The target is a monooxygenase from unclassified Betaproteobacteria, or possibly one domain of it.

Target sequence: MVVVQVLWPQPPQTPDQARAIAERSAPRFRGKPGLLSKHYLRERETGMGGGMYVWESRVAAEAHYNAEWRARMTAENGHEPQVRYFDVPLVVDNTRETVS

Starting minibinder sequence: MRELTEKDREIFRKLQELAEAVERGEISEMEAMIAFAYILSQNPEFEEVARYVLKRLKDPKQALLRRLLELALYGGGD

Every structure and outcome here is a computed prediction, and none rests on a binding measurement.

## Step 1: I34N and G75H

How does the starting binder respond to I34N with G75H?

The pair is computed to be unfavorable, so the start remains the incumbent. Binder I34, in helix 2, lies against target P11, Q13, Q17 and I21, while the backbone of G75, in the tail, hydrogen-bonds to target R28. The variant cannot be placed reliably. Lost hydrophobic packing or a less flexible tail could be responsible.

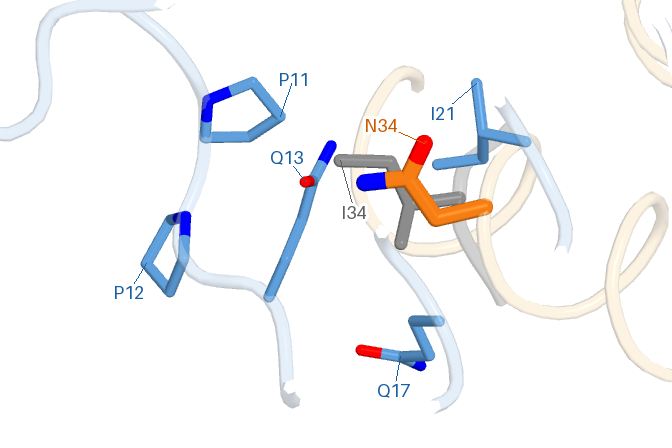
Binder I34N near target P11, P12, Q13, Q17 and I21, with the old side chain gray, the new one orange and target residues blue. These views use one predicted model apiece and draw its polar contacts as dashes; only those that persist from model to model count as bonds in the text.

## Step 2: M30Q

What follows from M30Q in helix 2?

Predicted affinity is higher, and this design becomes the incumbent. Like methionine, glutamine rests against target P11 and N77, but it adds a hydrogen bond to the backbone of target E76. Its amide probably suits this partly polar site.

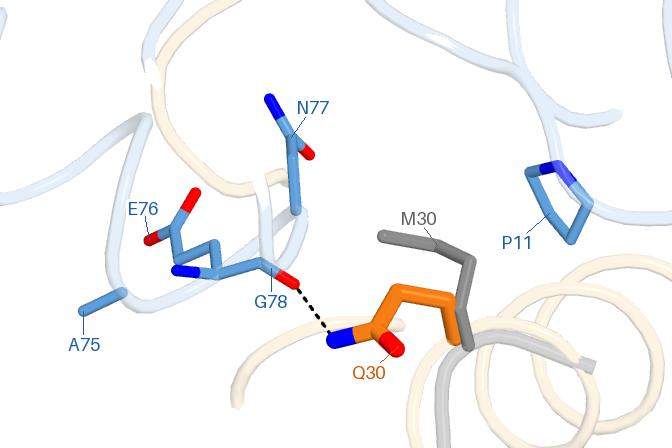
M30Q beside target P11, A75, E76, N77 and G78.

## Step 3: E47A and A72V

What do E47A and A72V do together?

They are expected to hurt and are dropped. Target R24 forms a salt bridge with binder E47 in helix 3 and a hydrogen bond with the backbone of binder A72 in helix 4. Alanine removes the charge, and branched valine may crowd the site, but the variant's placement is too uncertain to tell.

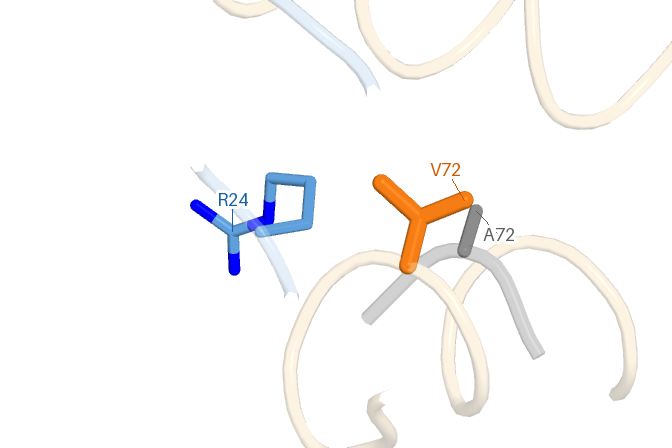
A72V beside target R24.

## Step 4: E31I and E47F

How does the combination of E31I and E47F fare?

Predicted affinity is much lower, and the incumbent stays. Binder E31, in helix 2, touches target P12, and E47 pairs with target R24. Both acids become hydrophobic, and no dependable binding arrangement emerges. Lost charge complementarity is a plausible cause.

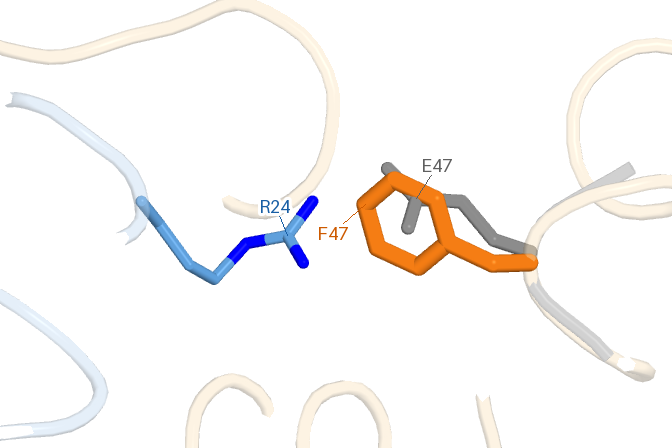
E47F near target R24, with the variant laid onto the earlier design's pose.

## Step 5: A37V

What is the effect of A37V in helix 2?

It is computed to be favorable and is carried forward. Alanine only grazes target I21 and R24, whereas valine sits against both and reaches A20. Binder M33 also settles onto target I21. Better filling of this patch seems to outweigh losses elsewhere, including the binder's E47 salt bridge and Q30 hydrogen bond.

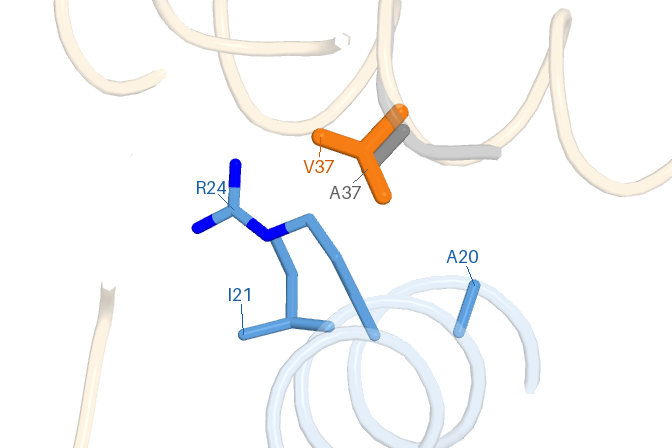
A37V among target A20, I21 and R24.

## Step 6: E47D and A50V

What happens with E47D and A50V, both in helix 3?

Predicted affinity falls, so neither is kept. Aspartate restores the salt bridge to target R24, while binder position 50 makes no lasting contact either way. Binder G77 loses backbone hydrogen bonds to target R28 and R72, which may offset the gain.

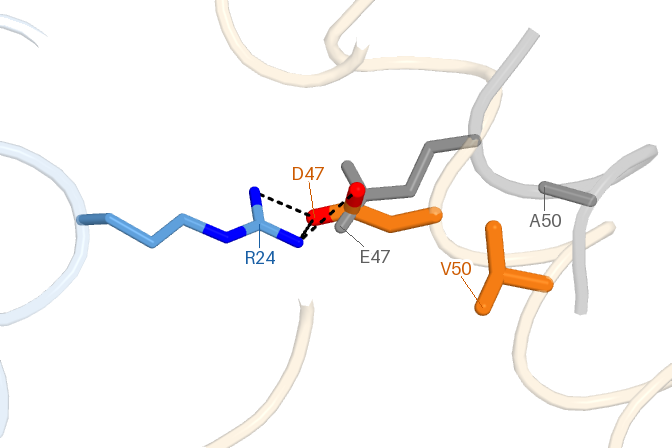
E47D and A50V, with target R24.

## Step 7: I11V and V37A

How do I11V and V37A compare with the incumbent?

They are expected to hurt, and the incumbent holds. Binder position 11, in helix 1, has no stable target contact before or after. Alanine at 37 keeps target I21 but gives up packing on A20 and R24. This agrees with step 5, though I11V may contribute.

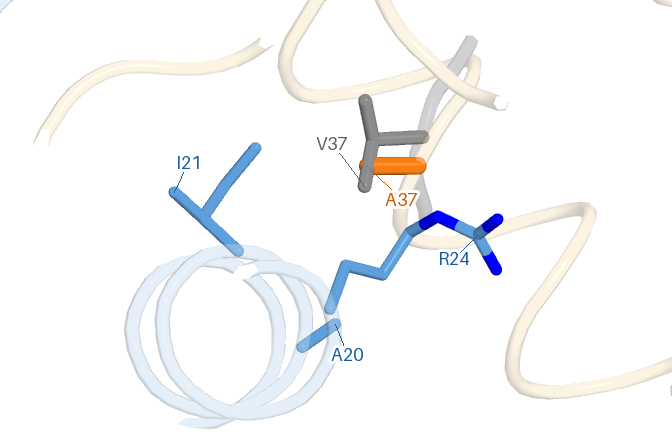
V37A among target A20, I21 and R24.

## Step 8: R67K

What does R67K in helix 4 do?

Predicted affinity is essentially unchanged, and the mutation is not adopted. Arginine only brushes target A75, and lysine finds no lasting partner. Exchanging positive side chains at this fringe apparently matters little.

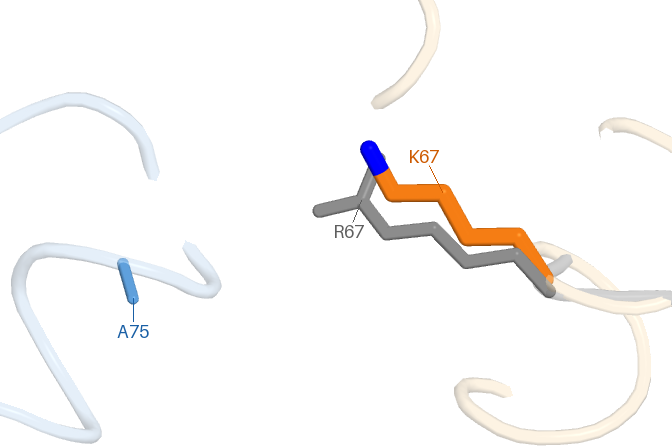
R67K near target A75.

## Step 9: Q30R and E31M

What comes of Q30R with E31M?

The combination is computed to be unfavorable and is discarded. Arginine keeps target P11 and hydrogen-bonds to Q10 and N77, while methionine lies on target P11 instead of P12. Binder R51 now approaches target R24, a like charge, and binder G77 loses hydrogen bonds to target R28 and R72. These shifts may outweigh the new bonds.

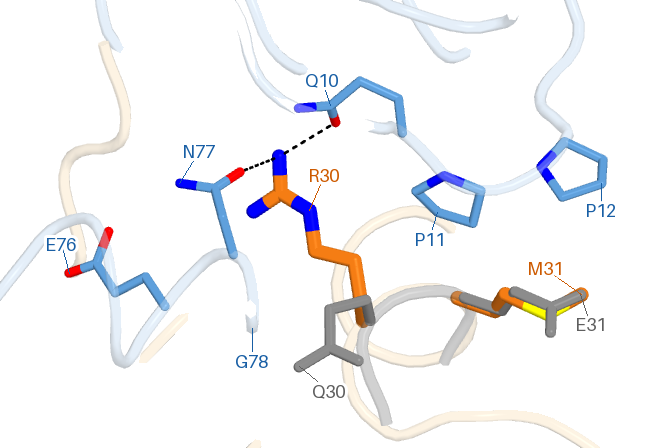
Q30R and E31M beside target Q10, P11, P12, E76, N77 and G78.

## Step 10: A19Q and R67K

How does R67K fare alongside A19Q in helix 1?

The pair is computed to be about neutral, leaving the incumbent in place. Binder position 19 has no steady target partner as either residue, and lysine again gives up only a faint touch on target A75. Some tail hydrogen bonds shift, to little apparent effect.

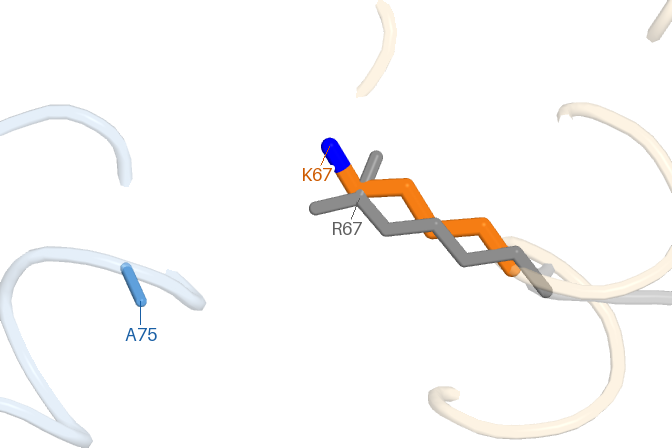
R67K near target A75.

## Step 11: E31R and D78E

What is predicted for E31R with D78E?

Predicted affinity is lower, and both are dropped. Arginine at 31 only skims target P11 and P12. D78, the binder's last residue, nestles against target F29, W69 and M73 and hydrogen-bonds to K38, Y53, H64 and W69. Glutamate retains just F29, M73 and a backbone bond to Y53. It may be too long for this pocket, although E31R could share the blame.

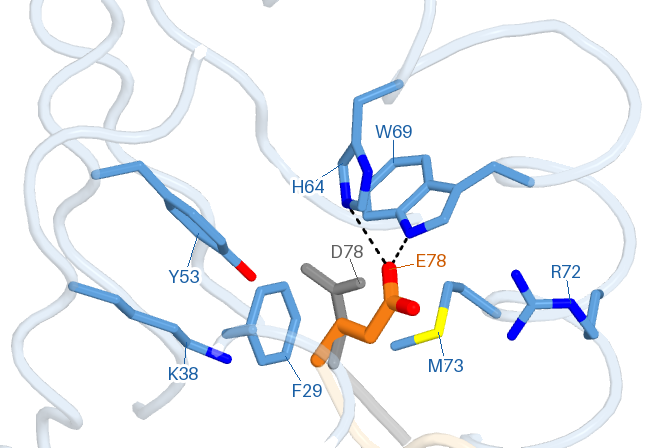
D78E among target F29, K38, Y53, H64, W69, R72 and M73.

## Step 12: Q30R

What does Q30R do alone?

It is expected to hurt, so glutamine stays. Arginine again hydrogen-bonds to target Q10 and N77 and touches P11, but packing on N77 is lost, as is binder G77's hydrogen bond to target E76. Its length or charge may fit poorly despite the added bonds.

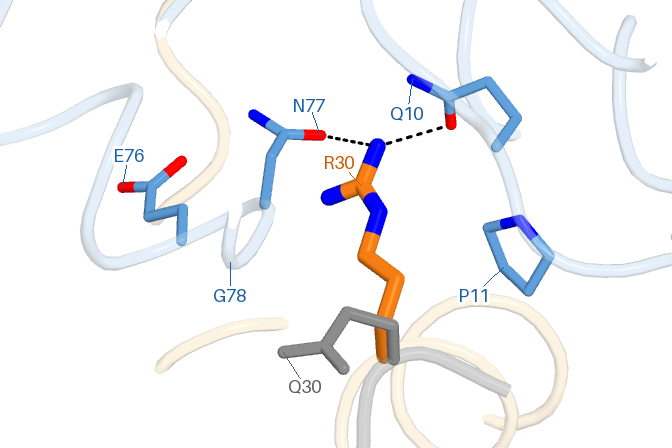
Q30R beside target Q10, P11, E76, N77 and G78.

## Step 13: E31K

How does E31K affect the design?

The mutation is computed to be unfavorable and is not kept. Glutamate rests on target P12, whereas lysine hardly reaches P11 or P12, and binder Q30 slips off P11. Every replacement tried at 31 removes the negative charge and belongs to a weaker predicted design, suggesting that the acid matters, though only this one is isolated.

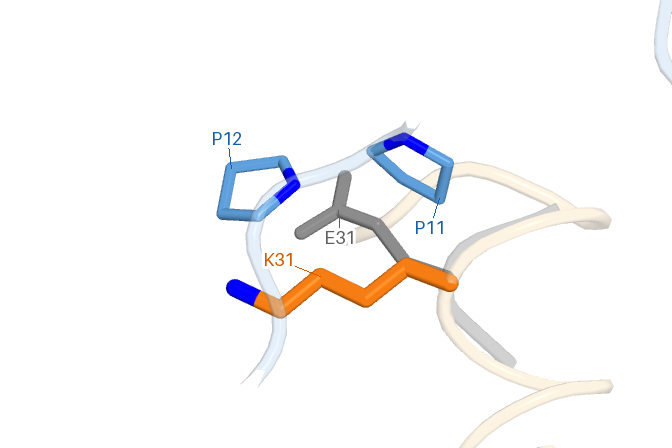
E31K near target P11 and P12.

## Step 14: E23K and E29I

What results from E23K in helix 1 and E29I in helix 2?

Predicted affinity rises, giving a new incumbent. Neither binder position has a steady target contact before or after, so direct contacts do not explain the gain. Elsewhere, binder E47 regains its salt bridge to target R24, and backbone hydrogen bonds rearrange around target R24 and R28. The effect may be indirect, and neither mutation can be credited alone.

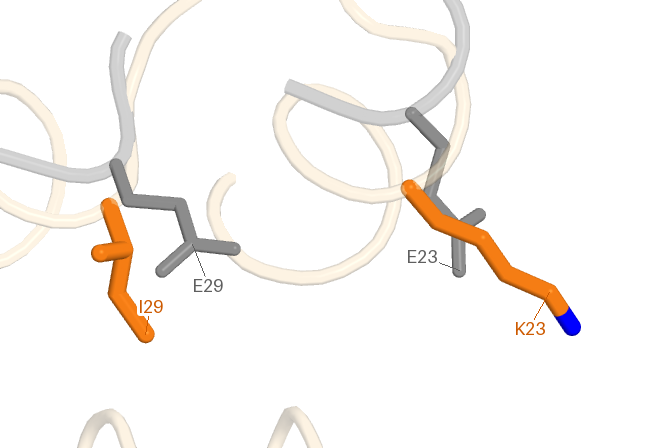
E23K and E29I, with no target residue close enough to be drawn.

## Step 15: M33Q and R67Y

What do M33Q and R67Y bring?

They are expected to hurt, and the incumbent stands. Binder M33, in helix 2, packs against target I21, while glutamine leaves it and only grazes target E76. Tyrosine at 67 also barely meets E76. Losing a hydrophobic contact, or a positive charge near that acid, could explain the result.

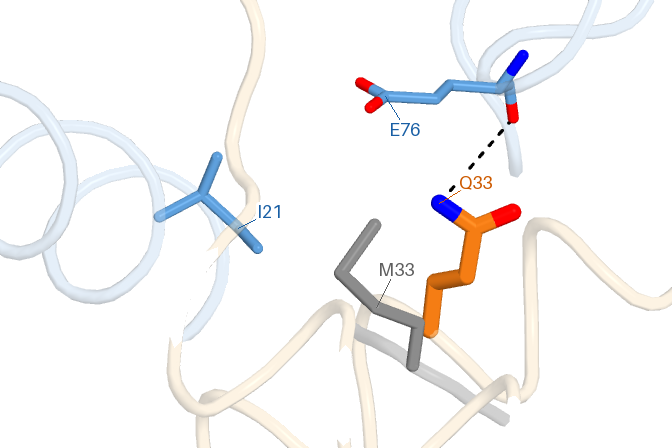
M33Q near target I21 and E76.

## Step 16: Y38E and R67K

How does Y38E in helix 2 fare with R67K?

Together they are computed to be favorable, and both are kept. Tyrosine lies against target D16 and Q17, whereas glutamate hydrogen-bonds to Q17. Lysine now forms a salt bridge with target E76. Binder Q30 gains hydrogen bonds to target W8 and the backbones of P9 and N77, although binder M33 leaves target I21. R67K is neutral earlier, but its new salt bridge means the credit cannot go to Y38E alone.

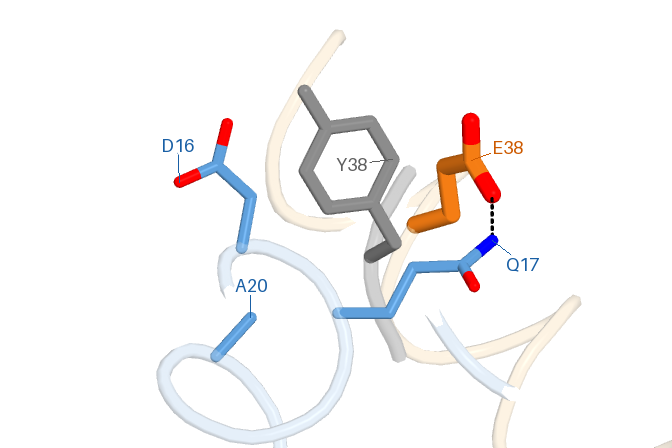
Y38E beside target D16, Q17 and A20.

## What the target wants

The best design overall carries E23K, E29I, M30Q, A37V, Y38E and R67K. Its predicted affinity is far higher than the start's, and its interface is modelled with confidence.

Final sequence: MRELTEKDREIFRKLQELAEAVKRGEISIQEAMIAFVEILSQNPEFEEVARYVLKRLKDPKQALLRKLLELALYGGGD

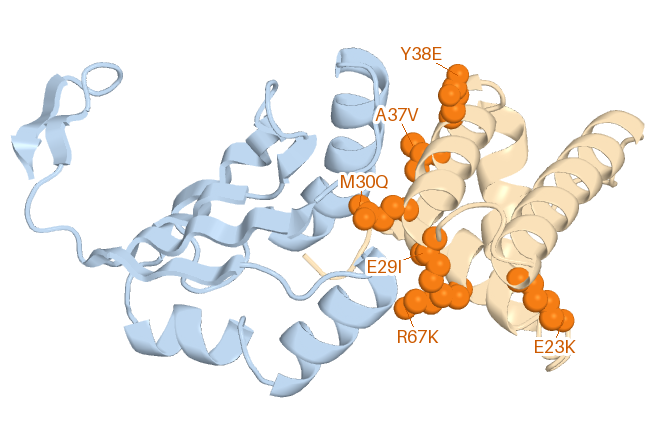
The final complex, with the target pale blue, the binder pale orange and side chains that differ from the start as orange spheres.

The predictions favor a hydrophobic center on binder helix 2, with I34 against target P11, Q13, Q17 and I21, and V37 filling the space by target A20, I21 and R24. Beside it, they favor an amide at binder position 30 that can both pack and hydrogen-bond near target P11 and N77, and glutamate at 31. Single mutations give the clearest support for Q30, E31 and V37.

Around this center, the favored design pairs binder E38 with target Q17, binder K67 with target E76, and binder E47 with target R24, though that last salt bridge comes and goes. The binder's glycine-rich tail offers backbone hydrogen bonds to target R28, W69, R72 and E76. It ends in a short acid, D78, which packs on target F29 and M73 and forms salt bridges with R28 and K38.

The predictions argue against arginine at binder position 30, lysine at 31 and alanine at 37. Less certainly, since the evidence comes from paired mutations, they discourage polar replacements at 33 or 34, nonpolar ones at 47, and larger residues at 72, 75 or 78.